Scientist: The target is a sigma factor-like helix-turn-helix DNA-binding protein from Bacillaceae.
Target sequence: MGAVSIDIAANGRRLESAFPLHTVEGVESFLEKLVSLEELKYTAGDYDVTIWLVDFYEALYEAKLSQAEKKIVYFLYFEGYRQKDLTEMFGYHKNTVNTLKKRAILKLAKYYDEIRQLEVNF
Starting binder: QEELREFIRAAFPFIRRLLRTFPPGNPPVFRLVREMLFLLGLVMIFEEEDEEEEEEDEEEIEELEEEEEEEEEEQ

Co-folded model of the target and the binder:
Amino acid sequence: MGAVSIDIAANGRRLESAFPLHTVEGVESFLEKLVSLEELKYTAGDYDVTIWLVDFYEALYEAKLSQAEKKIVYFLYFEGYRQKDLTEMFGYHKNTVNTLKKRAILKLAKYYDEIRQLEVNF
Amino acid sequence: QEELREFIRAAFPFIRRLLRTFPPGNPPVFRLVREMLFLLGLVMIFEEEDEEEEEEDEEEIEELEEEEEEEEEEQ
Repeated sequence: MGAVSIDIAANGRRLESAFPLHTVEGVESFLEKLVSLEELKYTAGDYDVTIWLVDFYEALYEAKLSQAEKKIVYFLYFEGYRQKDLTEMFGYHKNTVNTLKKRAILKLAKYYDEIRQLEVNF
Repeated sequence: QEELREFIRAAFPFIRRLLRTFPPGNPPVFRLVREMLFLLGLVMIFEEEDEEEEEEDEEEIEELEEEEEEEEEEQ
């Protein structure tokens, strides 16, 4: 019981250190690594990565992204499409795709920042 | 619609419980969780919006597309 709790806390601190998800840069960096993280299948790192993915999927659902924003993030980062592929798929201008991506990333960073501040300001 | 939202929210603690139940490095469990996360992503993408949310999304896209067209015409 205690060893498991300690491991969970240590894993949480490592995610925050590697990906400061309360910032736009941290969320974007995590998203860019997401496809590579999905490919890690055989080591103890898979457990940590899988926990982080579960937490991130929950954040995607709770961050109040618009449906268009969810679709852009999903196809860019979970399916690995390029922005230019999405302009063709949805018939959008490439700047529209990029703007939706940026809006989604900002909402995710704000979500994590709100959670972080709640933990600090009890 | 409400049943789908309840399913999505219940999926997270269920997945976490699976990971706690099985030791790290169990490939069938990790594969199952990865497949469940992929399906969960699809469910979230295709979750039906109410009419107000759908209209807001359509207006957002229209505004962005109009802005991009205007910028191209200025060149």
Every complex and every binding outcome we discuss is computed from modelled structures, not measured, so each one is a prediction. First candidate: E65Q, on the binder's third helix. Glu65 lies against the target's Tyr92 and Thr96, and its side chain hydrogen-bonds to Thr96 and to the backbone of His93. Does the swap enhance binding?

Colleague: No, predicted binding is essentially unaltered, so the starting design stays the template. Gln65 keeps both of those hydrogen bonds and adds one to the backbone of target Gly91. Glutamine is about as long as glutamate and still polar, which probably explains why losing the charge costs so little.

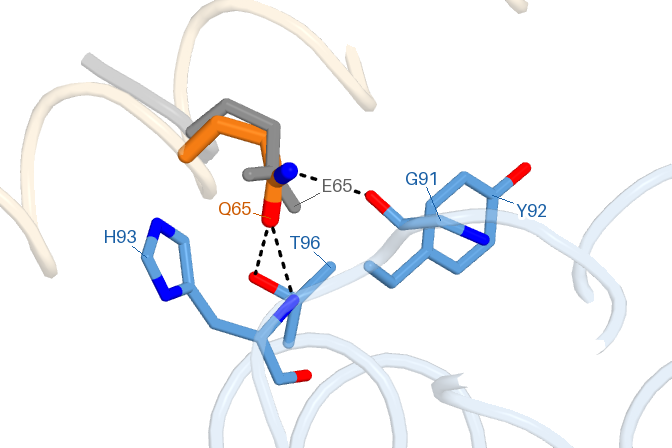
E65Q close-up, with the old side chain in gray, the new one in orange and target residues Gly91, Tyr92, His93 and Thr96 in blue. Only one of the repeated predictions is pictured each time, with dashes for its possible hydrogen bonds; the text follows the consensus of the predictions, so the two can differ.

Scientist: Next, G41L and D57S together. Gly41, on helix 2, only grazes target Tyr57. Asp57, on helix 3, sits near target Ser66, Gln67 and Ala68 without firm contact. What happens to affinity when both go in?

Colleague: Affinity is predicted to rise, and the pair becomes the template. Leu41 now rests against target Tyr74 and Phe78, while Ser57 touches Gln67 and hydrogen-bonds to the backbone of Ala68. A likely reason is that leucine offers a greasy side chain to aromatic residues where glycine had none. The two swaps came together, though, so neither can claim the gain.

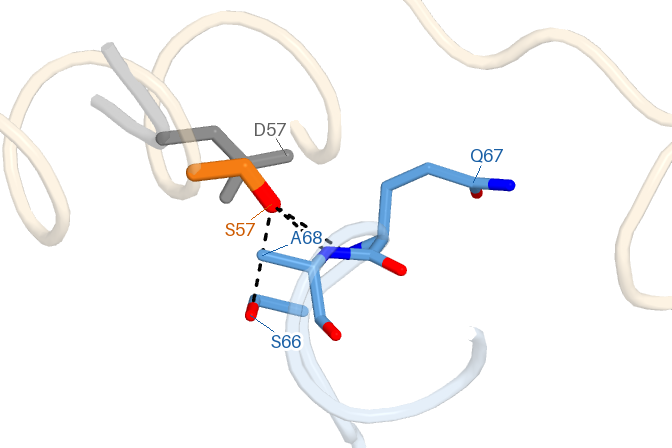
D57S close-up, with target residues Ser66, Gln67 and Ala68.

Scientist: Now I8F, G25L and I45D. Ile8, on helix 1, leans on target Tyr61. Gly25, in the loop after that helix, barely reaches target Gly45. Ile45, at the end of helix 2, nestles against target Lys71 and Tyr74, and its backbone hydrogen-bonds to Gln67. Might this candidate bind more poorly?

Colleague: Yes, much poorer binding is expected, and the template stands. The model no longer places the binder reliably, so there are no new contacts worth reading. Asp45 would put a charge where an oily side chain sat beside Tyr74, which may contribute, but three swaps at once leave the blame unassigned.

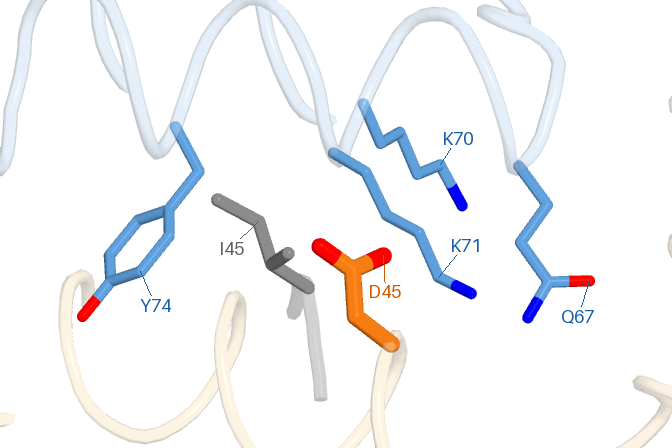
I45D close-up, with target residues Gln67, Lys70, Lys71 and Tyr74.

Scientist: R16Y, E63G and E68H. Arg16, on helix 1, lies along target Val54 and forms salt bridges with Asp55 and Glu58. Glu63 is only loosely near target Arg103. Glu68, on helix 3, contacts His93 and Asn95 and hydrogen-bonds to both. If I were deciding whether to order this one, is it better or worse than the template?

Colleague: Worse, by a large predicted margin, so nothing carries over. Tyr16 still touches Val54 and hydrogen-bonds to Glu58, but both salt bridges are gone. Gly63 reaches nothing steadily, and His68 sits against His93, Asn95 and Thr96, with a hydrogen bond to Thr96. Losing a positive charge that faced two acidic residues is a plausible part of the drop.

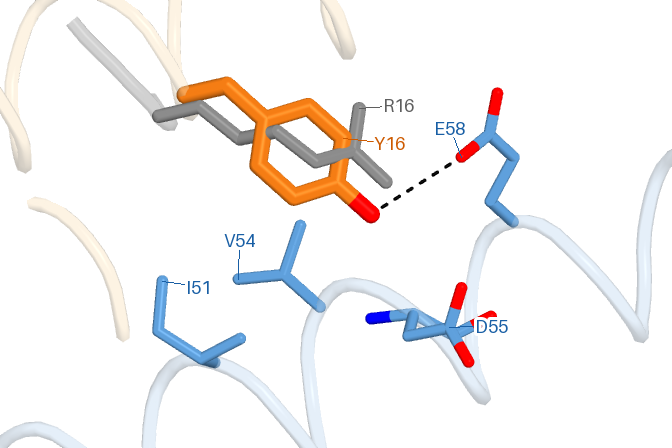
R16Y close-up, with target residues Ile51, Val54, Asp55 and Glu58.

Scientist: F38H, I61N and E65D. Phe38, on helix 2, hovers near target Tyr57 and Tyr74. Ile61, on helix 3, is set against Ala68, Tyr92 and Leu100. Glu65 has its hydrogen bonds to Thr96 and the His93 backbone. Does this trio enhance binding?

Colleague: No, it is predicted to reduce binding, and the template is unchanged. His38 remains marginal, while Asn61 and Asp65 hold no steady contact at all. Binder Phe46 also loses its contacts with Tyr74 and Phe75. Asparagine is polar where isoleucine was greasy, and aspartate is shorter than glutamate; either could matter here.

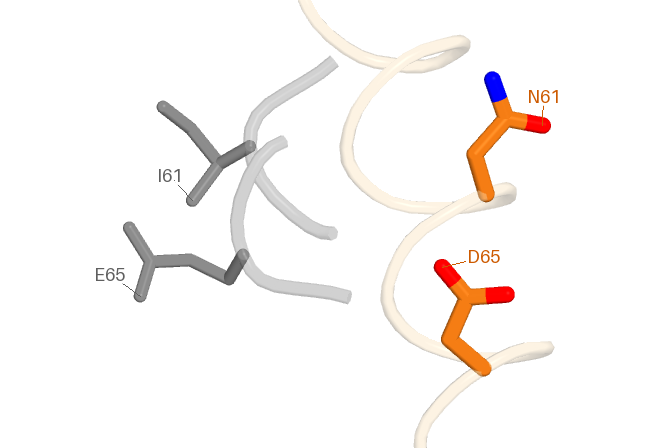
I61N and E65D close-up, with the old binder laid onto the new pose and no target residue close enough to be drawn.

Scientist: A single swap, I45V. In the template, Ile45 contacts target Lys71 and Tyr74, with its backbone bonded to Gln67. What happens to affinity?

Colleague: It is predicted to rise, and because the swap stands alone, the credit is its own. I45V joins the template. Val45 keeps the backbone hydrogen bond and both neighbors, and adds contact with Lys70. Phe38 now meets Tyr74 as well. Valine is smaller but still greasy, so perhaps it simply fits a little better.

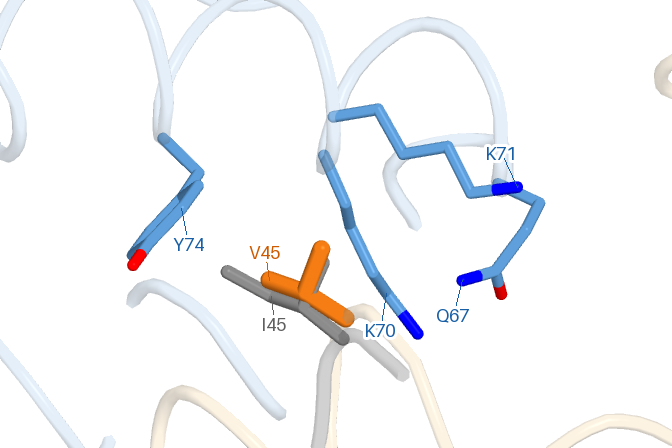
I45V close-up, with target residues Gln67, Lys70, Lys71 and Tyr74.

Scientist: I8M, L37I, F46M and E68M. Ile8 rests on target Tyr61. Leu37, mid helix 2, fits against Val54 and Tyr57. Phe46 covers Lys71, Tyr74 and Phe75. Glu68 contacts His93 and Asn95, with a hydrogen bond to Asn95. Might we expect poorer binding?

Colleague: Yes, far poorer. The template holds. Met8 still meets Tyr61, but Ile37 keeps only Tyr57, Met46 merely skims Gln67, and Met68 touches His93 and Asn95 without the hydrogen bond. The loss of an aromatic ring beside Tyr74 and Phe75 is one likely factor among four swaps.

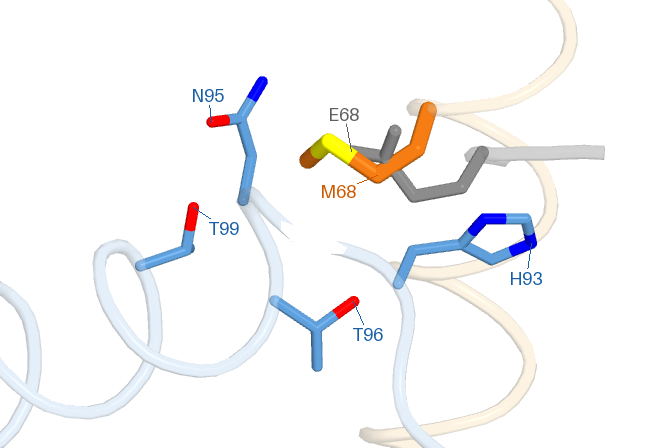
E68M close-up, with target residues His93, Asn95, Thr96 and Thr99.

Scientist: F30I, E60Q and L64I. Phe30, at the start of helix 2, spreads over target Gly45, Asp46, Tyr47 and Thr50. Glu60, on helix 3, pairs with Arg103, hydrogen-bonds to Ser66 and touches Leu100, but also sits close to the like-charged Glu69. Leu64 fills in against Thr96, Thr99 and Leu100. Would you order it over the template?

Colleague: There is no predicted reason to: it comes out about the same, and the template stays. Ile30 keeps only Tyr47. Gln60 gives up the salt bridge but hydrogen-bonds to both Ser66 and Glu69. Ile64 keeps its neighbors and adds Arg103. Gains and losses may be cancelling, though the contacts can't prove it.

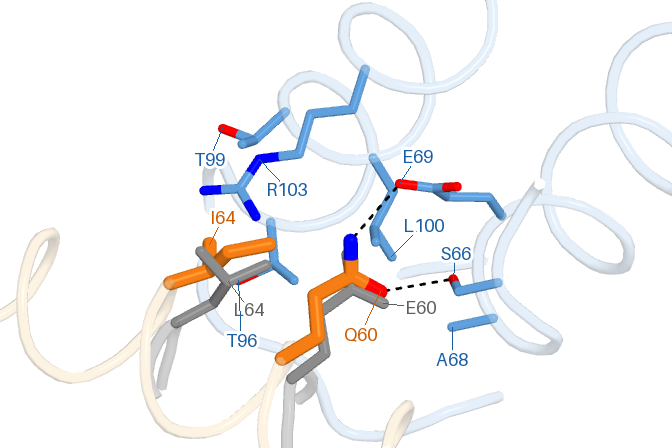
E60Q and L64I close-up, with target residues Ser66, Ala68, Glu69, Thr96, Thr99, Leu100 and Arg103.

Scientist: G25D with M44I. Gly25 is still barely in touch with target Gly45, and Met44, on helix 2, sits against Leu60 and Tyr61. Does the pair enhance binding?

Colleague: No, predicted binding is unaltered, and neither swap is kept. Asp25 makes no steady contact. Ile44 touches Tyr57 and Tyr61, and its backbone hydrogen-bonds to Lys70. One greasy side chain replaces another at 44, which fits a flat result.

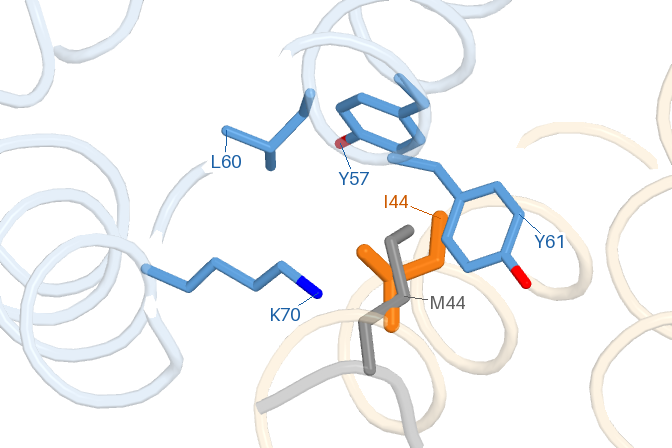
M44I close-up, with target residues Tyr57, Leu60, Tyr61 and Lys70.

Scientist: F30N, L37W, I61M and E69Q. Phe30 and Leu37 have the contacts already described, on Gly45 to Thr50 and on Val54 and Tyr57. Ile61 sits against Ala68, Tyr92 and Leu100, and Glu69 scarcely reaches His93. What happens to affinity?

Colleague: It is predicted to fall sharply, so the template stays. The model finds no dependable placement, and the new side chains can't be read. Asn30 is polar where a large aromatic ring lay, and Trp37 is much bulkier than leucine. Either might hurt, but nothing here separates them.

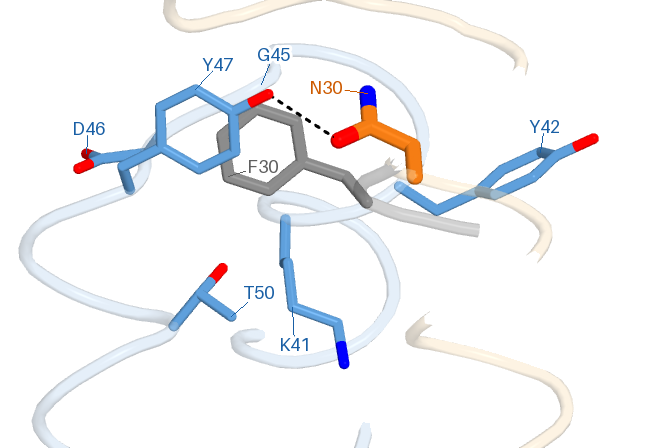
F30N close-up, with target residues Lys41, Tyr42, Gly45, Asp46, Tyr47 and Thr50.

Scientist: G25D, E48P, I61V and E65Q. Gly25 has almost no contact. Glu48, in the loop before helix 3, touches and hydrogen-bonds to target Tyr61. Ile61 has its three neighbors, and Glu65 hydrogen-bonds to Thr96, His93 and the His93 backbone. Might this bind more poorly?

Colleague: No, it should bind better, and all four swaps enter the template. Asp25 touches nothing steadily. Pro48 moves onto Gln67, while neighboring Glu49 takes over the contact and hydrogen bond with Tyr61. Val61 keeps only Tyr92, and Gln65 bonds to Thr96 and the backbones of Gly91 and His93. E65Q alone looked neutral on the starting design, so the gain may lie elsewhere or in the combination; the contacts don't settle it.

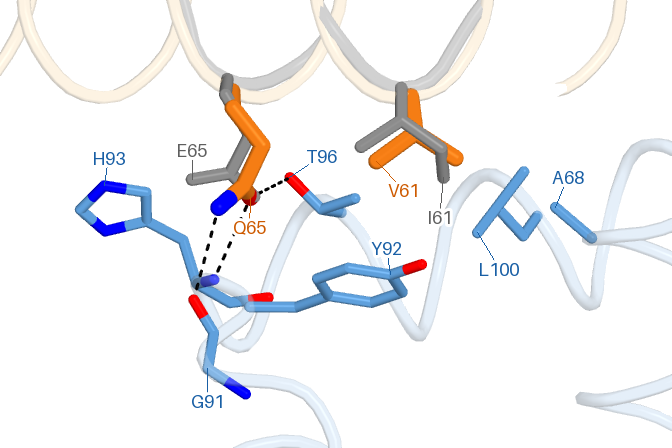
E65Q and I61V close-up, with target residues Ala68, Gly91, Tyr92, His93, Thr96 and Leu100.

Scientist: E47V, E60Q and E68W. Glu47, in the loop, only brushes Gln67. Glu60 has its Arg103 salt bridge and Ser66 hydrogen bond, with Glu69 close by. Glu68 contacts His93 and Asn95 and hydrogen-bonds to Asn95. Is it better or worse than the template?

Colleague: Neither; predicted binding is about the same, and the template is kept. Val47 still only brushes Gln67. Gln60 loses the salt bridge and gains a hydrogen bond to Glu69. Trp68 covers His93, Asn95 and Thr96 but drops the Asn95 hydrogen bond. A broad aromatic ring may be making up for lost polar contacts.

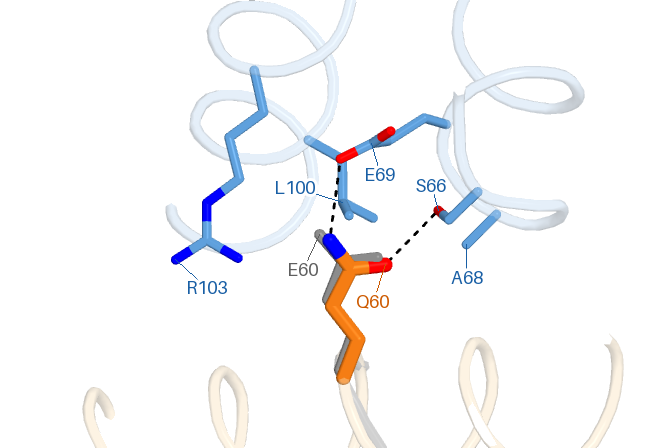
E60Q close-up in the candidate with E47V and E68W, with target residues Ser66, Ala68, Glu69, Leu100 and Arg103.

Scientist: The same without the loop change: E60Q and E68W, starting from the same contacts at 60 and 68. Does this version enhance binding?

Colleague: No, binding is again predicted to be unaltered, and the template stands. Gln60 and Trp68 make the same contacts as in the previous candidate. With or without E47V the result is flat, so Val47 shows no clear effect in that setting.

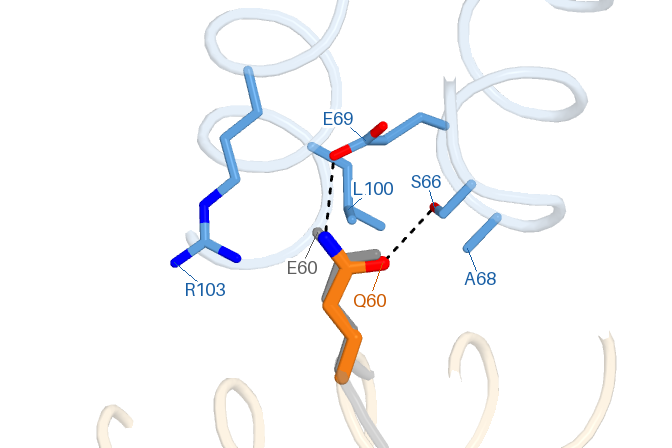
E60Q close-up in the candidate with E68W, with target residues Ser66, Ala68, Glu69, Leu100 and Arg103.

Scientist: R20W, R34M and L64N. Arg20, on helix 1, is barely near target Tyr47. Arg34, on helix 2, lies on Tyr42. Leu64 is lodged among Thr96, Thr99, Leu100 and Arg103. What happens to affinity?

Colleague: A large predicted fall, so the template remains. Trp20 gains nothing firm, Met34 shifts to Leu53, and Asn64 is left only loosely near Arg103. Putting a polar side chain in place of leucine beside Leu100 is a likely contributor, though not an isolated one.

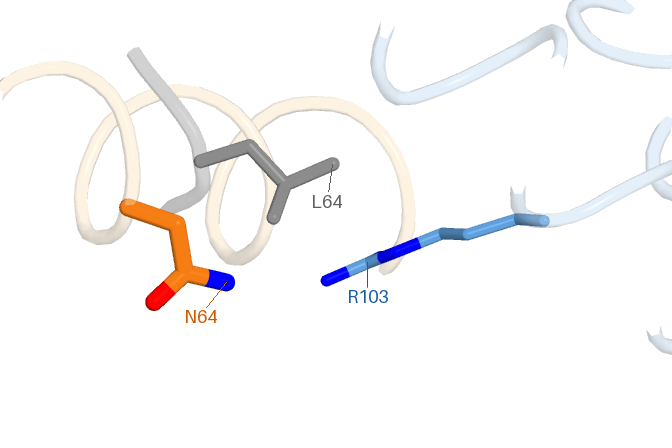
L64N close-up, with the old binder laid onto the new pose and target residue Arg103.

Scientist: L37S and P48M. Leu37 sits against Val54 and Tyr57, and Pro48 against Gln67. Might this pair bind more poorly?

Colleague: Yes, far more poorly by prediction, and the template is unchanged. Ser37 keeps Tyr57 but loses Val54. Met48 holds nothing steadily, and Glu49 loses Tyr61. Serine is small and polar, so it probably leaves a greasy spot uncovered, but P48M may share the blame.

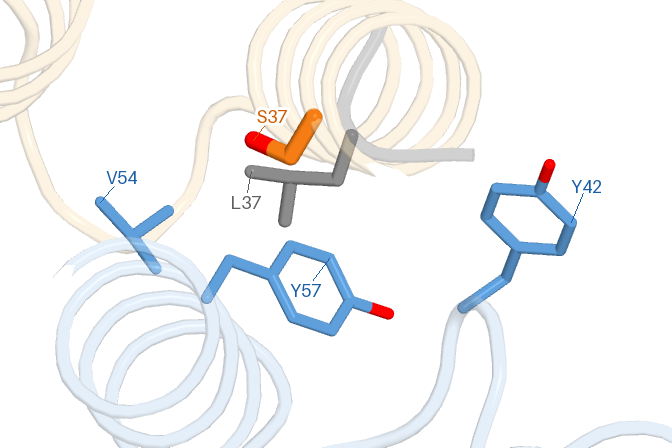
L37S close-up, with target residues Tyr42, Val54 and Tyr57.

Scientist: E47V, L64I and E68W. Glu47 brushes Gln67, Leu64 has its four neighbors, and Glu68 contacts His93 and Asn95 with a hydrogen bond to Asn95. Glu60 is left alone this time. Should I order this over the template?

Colleague: On the predictions, yes: binding improves, and all three swaps join the template. Val47 has no steady contact. Ile64 keeps the same four neighbors, and Trp68 holds His93 and Asn95 while hydrogen-bonding to Thr99. E47V and E68W looked flat alongside E60Q, so keeping Glu60's charge opposite Arg103, adding Ile64, or both may matter.

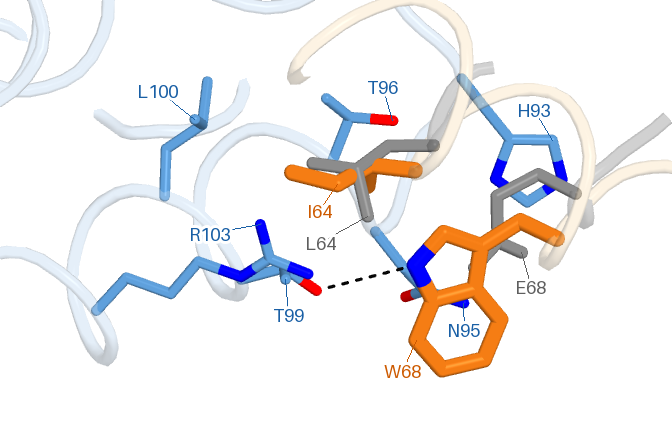
L64I and E68W close-up, with target residues His93, Asn95, Thr96, Thr99, Leu100 and Arg103.

Scientist: L19I, L37S, E54M and I64L, which returns 64 to leucine. Leu19, on helix 1, touches Thr50 and Ile51. Leu37 meets Leu53, Val54 and Tyr57. Glu54 is barely near Gln67, and Ile64 has its four neighbors. Does it enhance binding?

Colleague: No, it is predicted to reduce binding, and the template stays. Ile19 trades Thr50 for Tyr47, Ser37 keeps only Tyr57, Met54 is still marginal, and Leu64 touches the same four residues as before. The small, polar serine is again a reasonable suspect, but not a proven one.

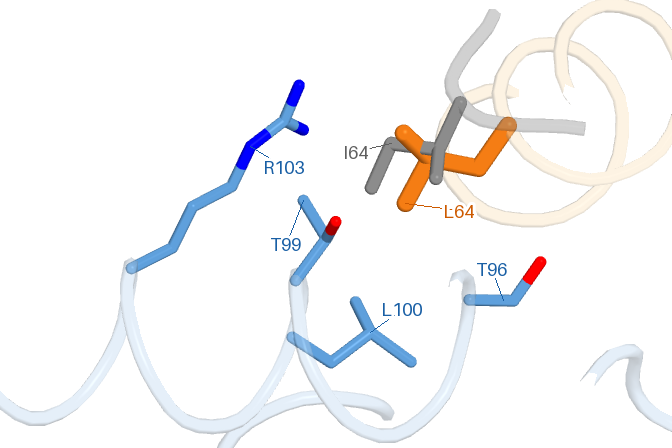
I64L close-up, with target residues Thr96, Thr99, Leu100 and Arg103.

Scientist: So which design finishes on top?

Colleague: The template that took in E47V, L64I and E68W. It also carries G41L, D57S, I45V, G25D, E48P, I61V and E65Q, and it is predicted to bind far better than the starting design.
Final binder: QEELREFIRAAFPFIRRLLRTFPPDNPPVFRLVREMLFLLLLVMVFVPEDEEEEEESEEEVEEIQEEWEEEEEEQ

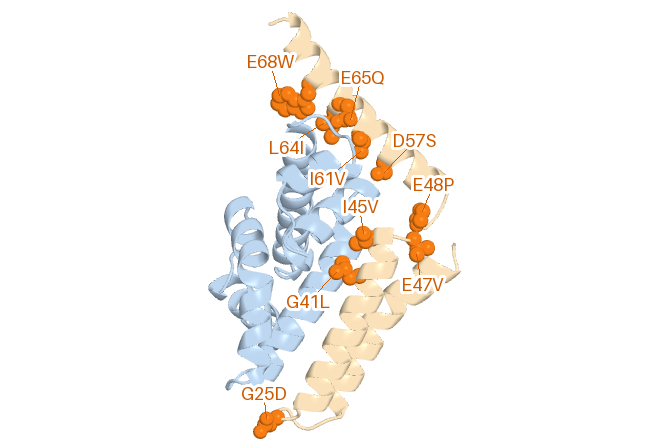
The whole final complex, with the target in pale blue, the binder in pale orange and the side chains that differ from the start as orange spheres.

Scientist: What does this target want from a binder?

Colleague: The predictions favor greasy side chains along binder helices 1 and 2. Ile8, Phe12, Ile15 and Leu19 line up on a target stretch from Thr50 to Tyr61. Leu37 covers Leu53, Val54 and Tyr57, and isoleucine, tryptophan and serine there all appeared in losing candidates, though never alone. Leu41, Val45 and Phe46 gather around Tyr74. Val45 has the firmest support, since it was tested by itself; Asp45 came with a collapse, in company. Phe30 suits the Tyr47 area: isoleucine was tolerated in a mixed candidate, while asparagine appeared in a failed one.

Scientist: And the charged and polar positions?

Colleague: Match charge to charge. Arg16 faces Asp55 and Glu58, Arg9 faces Glu62, Glu53 faces Lys70, and Glu60 faces Arg103. Gln60 only ever appeared in flat candidates, so it looks tolerable rather than helpful. On helix 3, position 65 wants a long polar side chain: glutamine matches glutamate, while the shorter aspartate lost its contacts. Position 64 wants leucine or isoleucine, not asparagine, and 61 seems to accept valine. Trp68 works in the best design, but its own share is unproven. Above all, avoid polar or charged residues at the greasy positions, and avoid giving up a salt bridge without a replacement.